User: The target is an ImmA/IrrE family metallo-endopeptidase from Listeria monocytogenes.

Target sequence: MEMSEYIQQQIKKLVNIHETRNPFIIAKEKRILVLKEDLGEVYGYYNRVNRIKMIHLNNRFPEERQLFTCAHELCHALIHHDENTPQLSKQTIVSEWKVEKEANYFATQLLIDESHLEHYIDTIDKIISFYGLPEEMKKYL

Starting minibinder: NDDDEELTEEEQIQEIKDLAKVVLEHIKKMGANEKIKALAKDFGEQIKDLMNAFVKEGKSFEEAKEELWELIESVKEKAQ

The predicted pose of the binder on its target:
Amino acid sequence: MEMSEYIQQQIKKLVNIHETRNPFIIAKEKRILVLKEDLGEVYGYYNRVNRIKMIHLNNRFPEERQLFTCAHELCHALIHHDENTPQLSKQTIVSEWKVEKEANYFATQLLIDESHLEHYIDTIDKIISFYGLPEEMKKYL
Amino acid sequence: NDDDEELTEEEQIQEIKDLAKVVLEHIKKMGANEKIKALAKDFGEQIKDLMNAFVKEGKSFEEAKEELWELIESVKEKAQ
Repeated sequence: MEMSEYIQQQIKKLVNIHETRNPFIIAKEKRILVLKEDLGEVYGYYNRVNRIKMIHLNNRFPEERQLFTCAHELCHALIHHDENTPQLSKQTIVSEWKVEKEANYFATQLLIDESHLEHYIDTIDKIISFYGLPEEMKKYL
Repeated sequence: NDDDEELTEEEQIQEIKDLAKVVLEHIKKMGANEKIKALAKDFGEQIKDLMNAFVKEGKSFEEAKEELWELIESVKEKAQ
């Protein structure tokens, strides 16, 4: 719970400051360079060169996956910025490593803005589908 | 900014150069066609003008950074 509580506090601060849950807008306002490129089968990754924080997104995937990946890597840029973080992929999206679980939780909680309630969406499967989240994110709901 | 250390003018110049280099390398990886080459050339010229404004013409570092990020967003949009 301490991890969940901390992540929720960080999201609340970000949404209050930036007045959005859109990770692309948050990254832009935080001066994090978002680069879209062909990354093969990798969804994306975070890295830093000197003082430059970068989020790399694979343009071969649908926009919904790029949105989730941006939110996942944003957590690395803001919370894990000096840690070695893996590339996000089909294989690593289920990682039990703490930083990856935190990033998955962060991304899921950031992107769910409760707009699904206006559409009477009330099951976990429907929420995942409504927000275009990876199926593996059900455990964070 | 997050690092909060005082930067010398030389360090400020280097920060602008480092960010511009990363963006330029990214643009060049997007393709070898004439559109991409023109965007890379235009971006490079804009960076030279920005650096001159910062170093010679009294533009503050904060103003130069703001303009730099505007140039970055513009070139990314054009390259898409």

All structures and binding outcomes here are predictions from modelled interfaces, not measurements.

What does E15→R do? In the binder's first helix, E15 lies against the target's R51 and forms a salt bridge with it.

Advisor: The modelled interface deteriorates sharply, and the binder has no reliable placement. Reversing the charge probably turns attraction to R51 into repulsion. The starting design remains the baseline.

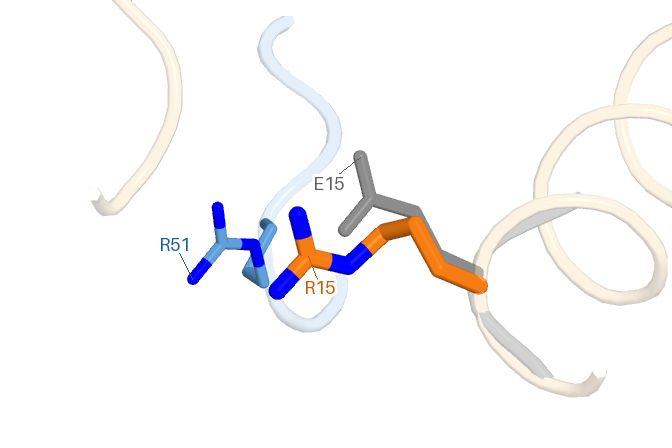
E15→R overlaid near target R51, with the old side chain gray, the new one orange and the target blue. Only one of the repeated predictions is pictured each time, with dashes for its possible hydrogen bonds; the description keeps to bonds found in a majority of the models.

User: What about N1→S and E6→D in the opening loop, M30→K in helix 1 and G44→A in helix 2? None of these residues has a lasting target contact.

Advisor: The set is predicted to be neutral and is not kept. K30 gains a hydrogen bond to the target's K36 backbone, with no net benefit, while the others stay off the interface.

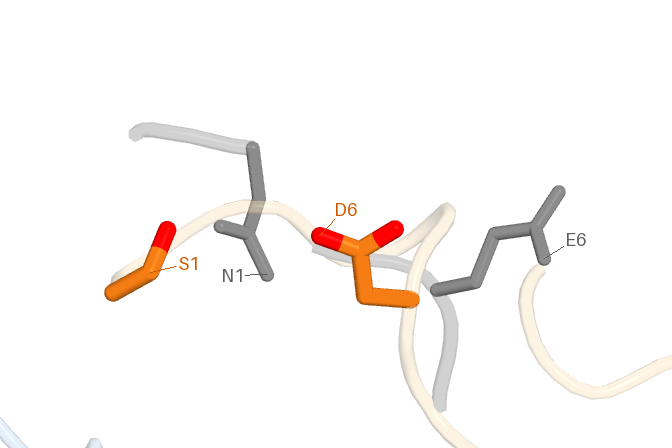
N1→S and E6→D, with no target residue close enough to draw.

User: Next come L7→F, E15→M, V23→N and K29→R. L7 and E15 contact the target's R51, V23 meets its L33, and K29 has no steady partner.

Advisor: Predicted affinity falls. F7 and N23 keep their partners and R29 pairs with the target's E37, but M15 only grazes R51, and binder W69 loses target I32. The missing salt bridge at 15 and a polar asparagine against leucine are plausible costs, though neither is isolated.

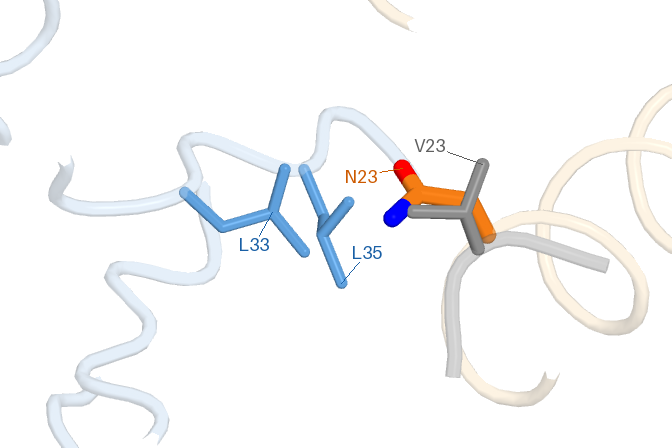
V23→N beside target L33 and L35.

User: And H26→I, where the helix 1 histidine rests on the target's L35?

Advisor: It underperforms badly in silico. I26 still reaches L35, but binder V23 loses target L33, and binder K76 loses its hydrogen bond to the V34 backbone. Replacing a flat ring with a branched side chain may shift how the binder sits along this strand.

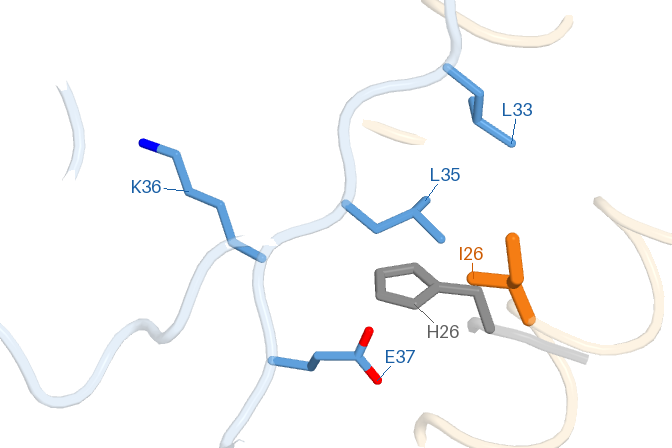
H26→I near target L33, L35, K36 and E37.

User: How does D2→Q fare? This loop residue just brushes the target's K53.

Advisor: It is predicted to be harmless but no help, so the baseline stands. Q2 brushes target R51 instead, and such glancing contacts seem to matter little.

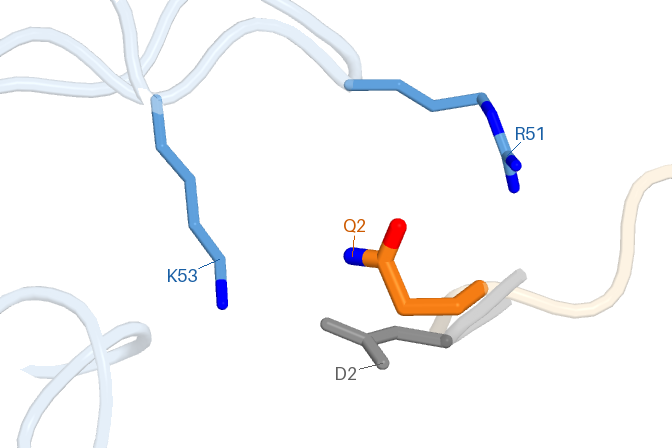
D2→Q near target R51 and K53.

User: Consider L19→E with W69→Q, E73→Q and K76→S. L19 touches target I52. In helix 3, W69 covers target R31, I32 and L33, E73 meets K28, and K76 bonds to the V34 backbone.

Advisor: The combination is predicted to be highly deleterious, with no dependable binding arrangement. Making both L19 and W69 polar probably strips away hydrophobic packing, but the blame cannot be divided among the substitutions.

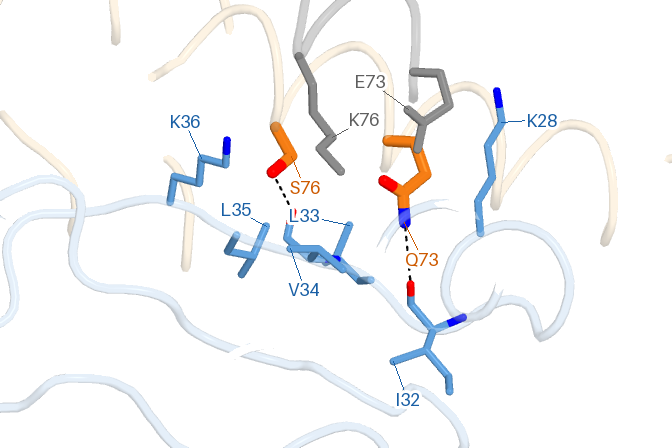
K76→S and E73→Q near target K28 and I32 through K36.

User: What about W69→E alone, replacing the ring that lies across target R31, I32 and L33?

Advisor: Predicted affinity falls steeply, and the complex no longer takes a trustworthy shape. Glutamate could in principle pair with R31, but it offers little of tryptophan's broad nonpolar surface, which this patch appears to need.

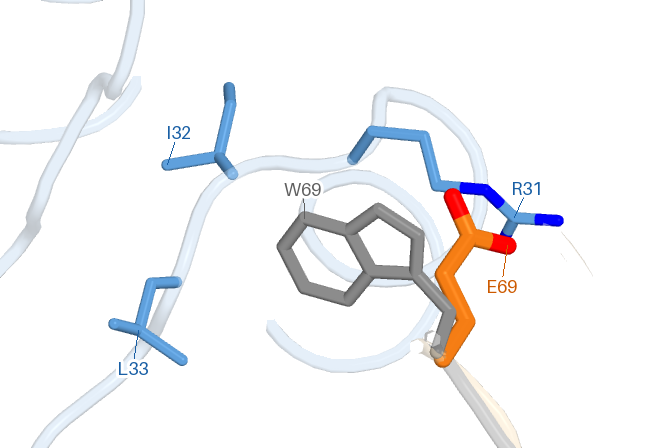
W69→E overlaid near target R31, I32 and L33.

User: And N1→S by itself, at the binder's tip, where there is no steady contact?

Advisor: The modelled interface is essentially unchanged, as is the baseline. Serine does not engage the target either.

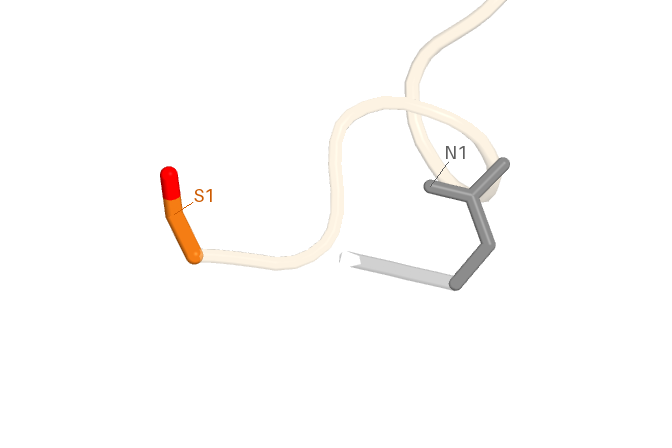
N1→S, with no target residue in drawing range.

User: Another variant combines D3→W, D18→V, L19→F and H26→D. D3 touches target R51, D18 hydrogen-bonds to N50, L19 meets I52 and H26 meets L35.

Advisor: This is predicted to be very harmful, and no credible docking emerges. Valine cannot make D18's side-chain hydrogen bond, and aspartate at 26 would put a charge against leucine near the acidic target E37. Either could contribute, as could the bulkier rings.

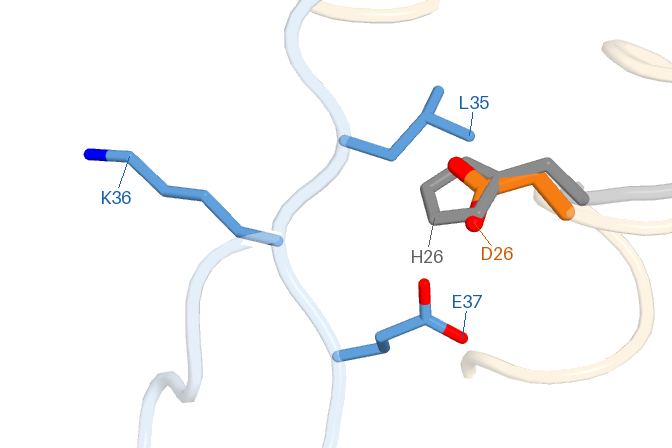
H26→D near target L35, K36 and E37.

User: What happens with H26→Y, again at the histidine against target L35?

Advisor: The modelled interface improves, and this variant becomes the baseline. Y26 keeps L35 and adds a hydrogen bond to the target's K36 backbone, while binder V22 now contacts target M54. Tyrosine likely preserves the flat ring's fit while extending a hydroxyl far enough to reach the strand's backbone.

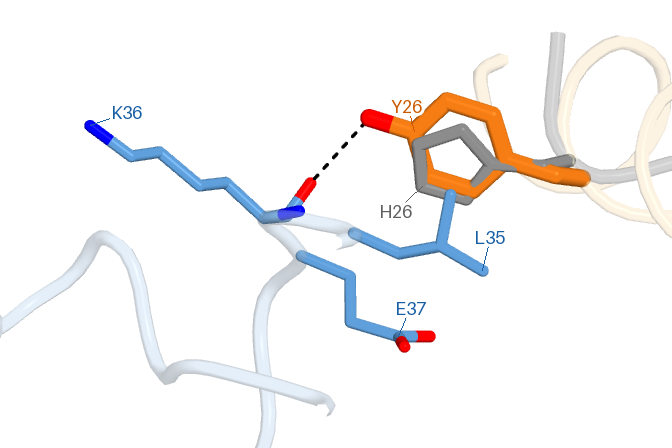
H26→Y near target L35, K36 and E37.

User: Then how about V22→I, at the helix 1 valine now touching target M54?

Advisor: It is predicted to be neutral and is not adopted. The larger I22 reaches target I52 as well as M54, but binder E66 loses its salt bridge to target R31. The gain and loss may offset each other.

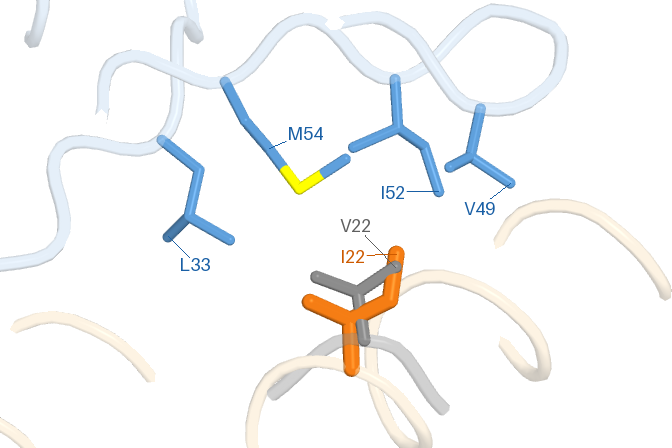
V22→I among target L33, V49, I52 and M54.

User: Take E15→D, M30→K, A32→S and E66→K together. E15 pairs with target R51 and E66 with R31, M30 skims K36, and the loop residue A32 has no steady contact.

Advisor: Predicted affinity holds level, so the baseline stays. D15 keeps the salt bridge and lies against R51, K30 bonds to the K36 backbone, and neither S32 nor K66 engages the target. This suggests that a shorter acid serves at 15 and that the E66 bridge is dispensable, although compensation is possible.

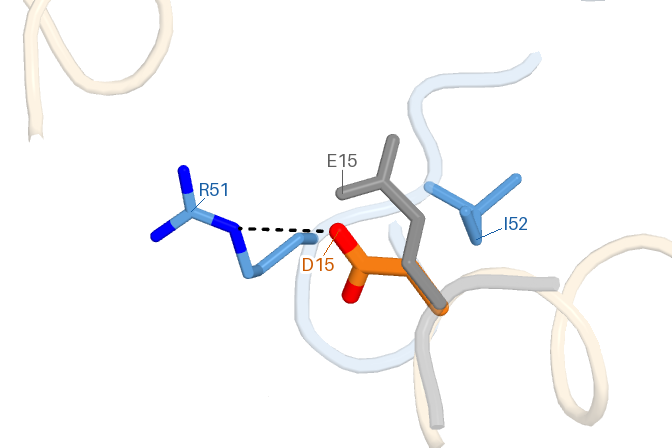
E15→D near target R51 and I52.

User: What does V23→L do to the helix 1 contact with target L33?

Advisor: This variant underperforms the baseline in silico. L23 still touches L33, so the contacts don't explain the decline. The space may simply suit a compact side chain.

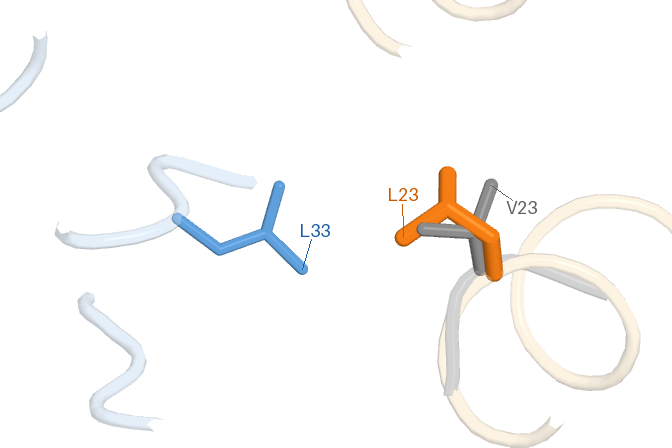
V23→L beside target L33.

User: Suppose E15→R comes with L19→M, E73→K and K76→R. The old residues contact target R51, I52, K28 and the V34 backbone, respectively.

Advisor: The modelled interface deteriorates severely, leaving the binder's position uncertain. E15→R did as much alone in the starting design, so it may suffice here. K73 could also repel target K28, but the other substitutions cannot be judged separately.

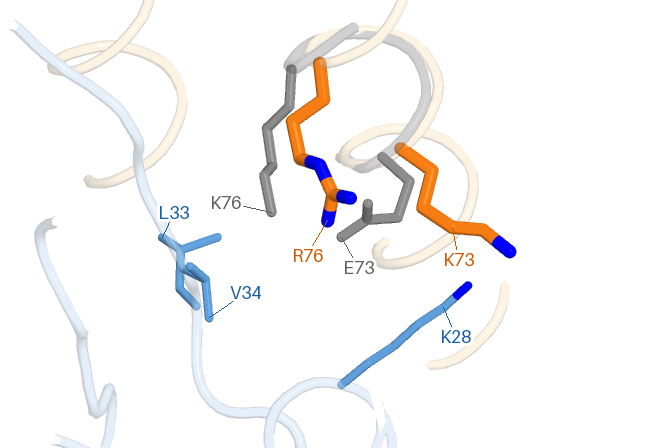
K76→R and E73→K overlaid near target K28, L33 and V34.

User: And L19→F on its own, at the helix 1 leucine against target I52?

Advisor: It is predicted to be deleterious. F19 touches target L33 as well as I52, and binder I72 also reaches L33, so added contacts do not guarantee a better result. The rigid ring may fit less comfortably than leucine.

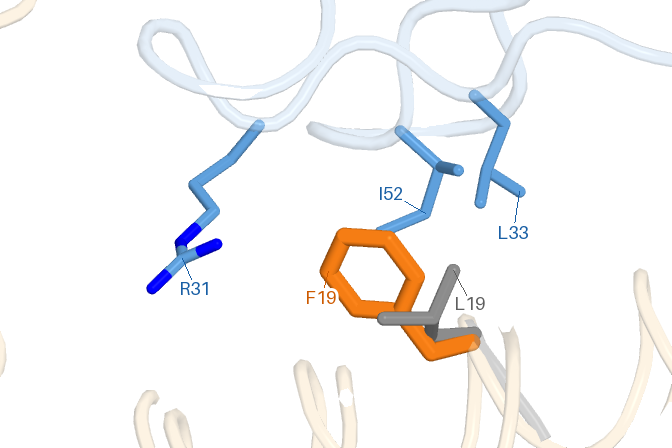
L19→F near target R31, L33 and I52.

User: What about Y26→T? The tyrosine lies on target L35 and bonds to the K36 backbone.

Advisor: Predicted affinity drops a long way. T26 retains L35 but loses the hydrogen bond, and a baseline salt bridge between binder K29 and target E37 disappears. Threonine's hydroxyl is probably too close to the helix to reach, and like isoleucine it is branched and lacks a ring.

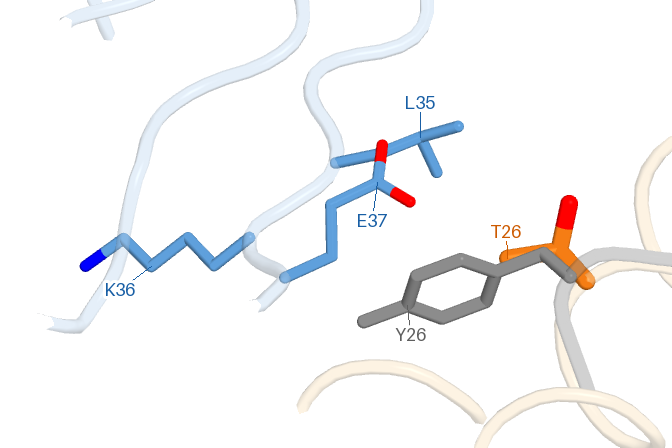
Y26→T near target L35, K36 and E37.

User: How does E15→K fare in place of the salt bridge to target R51?

Advisor: It is predicted to be strongly harmful, with no convincing bound arrangement. Lysine behaves as arginine does, which points to positive charge beside R51 as the problem.

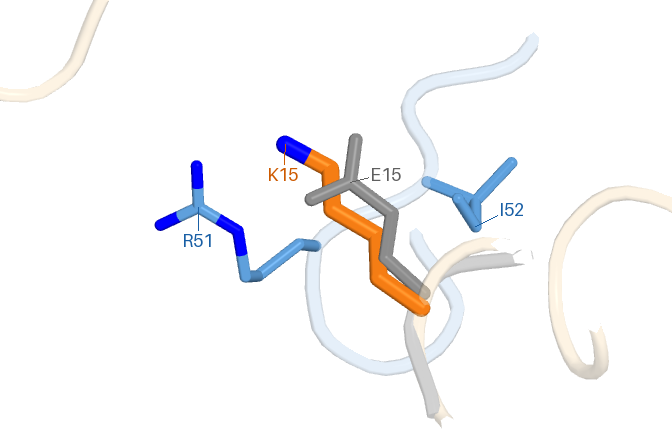
E15→K overlaid near target R51 and I52.

User: Now take Y26→R, I36→V, K65→R and W69→E. Y26 engages target L35 and K36, W69 spans R31 to L33, and I36 and K65 have no steady partners.

Advisor: The variant underperforms by a wide margin in silico, and its placement is unreliable. Both aromatic contacts are replaced at once. Since W69→E alone is so damaging in the starting design, this says little about the other substitutions.

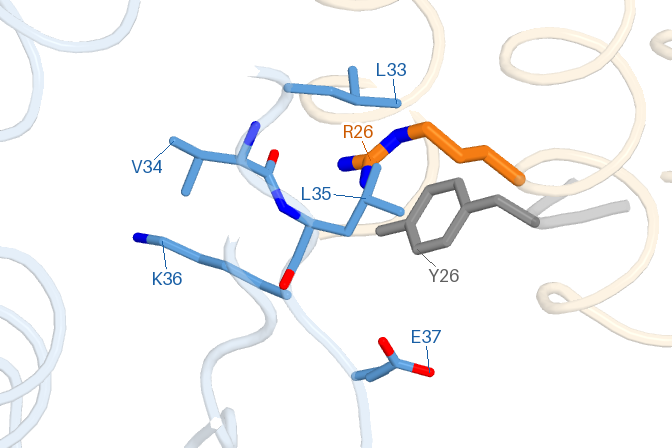
Y26→R overlaid near target L33 through E37.

User: What about D3→E, E15→D, V22→I and K65→S? E15 pairs with target R51 and V22 touches M54, while D3 and K65 make no steady contact in this baseline.

Advisor: The set is predicted to be beneficial and becomes the baseline. D15 lies against R51 and keeps the salt bridge, I22 reaches I52 and M54, S65 grazes target R31, and E3 stays free. Binder E11 also now contacts R51 and hydrogen-bonds to it through its own backbone. A closer fit around R51 may explain the gain, but no single substitution earns the credit: V22→I is neutral alone, and E15→D appears in an earlier neutral set.

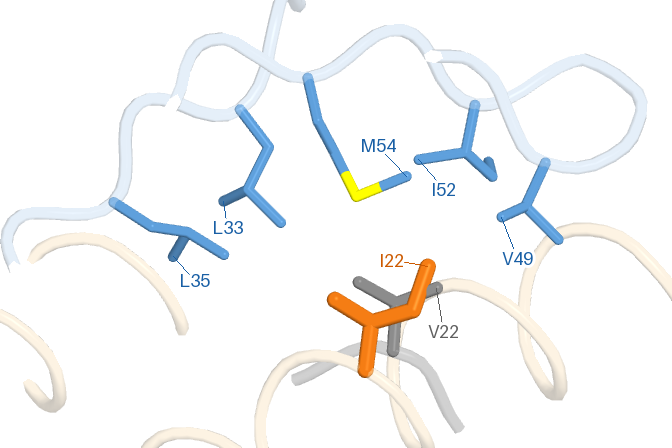
V22→I among target L33, L35, V49, I52 and M54.

User: Which design is best overall, and what does this target want?

Advisor: That last variant is best, carrying D3→E, E15→D, V22→I, H26→Y and K65→S. Its interface is confidently modelled and predicted to be far better than the starting one.

Final sequence: NDEDEELTEEEQIQDIKDLAKIVLEYIKKMGANEKIKALAKDFGEQIKDLMNAFVKEGKSFEEASEELWELIESVKEKAQ

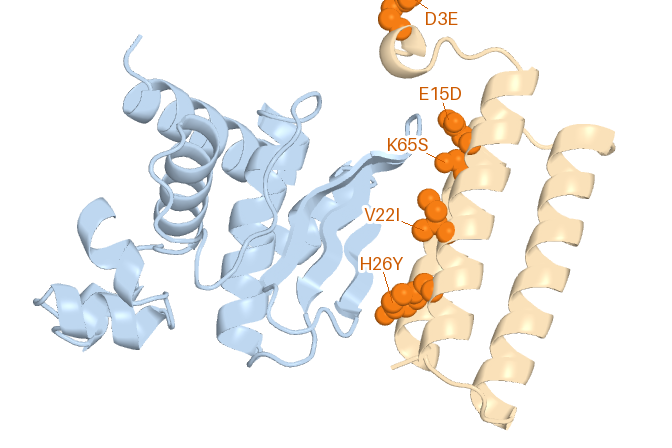
The final complex, with the target pale blue, the binder pale orange and the substituted side chains as orange spheres.

The predictions favor an acid at binder position 15, either aspartate or glutamate, facing target R51. They favor tyrosine at 26, lying on L35 and bonding to the K36 backbone, and tryptophan at 69, covering R31, I32 and L33. Between these, they favor modest aliphatic side chains: leucine at 19, valine or isoleucine at 22 and valine at 23, against target I52, M54 and L33.

Binder L7 and E11 at R51, D18 at N50, K29 at E37 and K76 at the V34 backbone complete the modelled interface, though none is tested alone. The binder's first two positions seem tolerant. The predictions argue against positive charge at 15, branched replacements such as isoleucine or threonine at 26, glutamate at 69, and extra bulk at 19 or 23.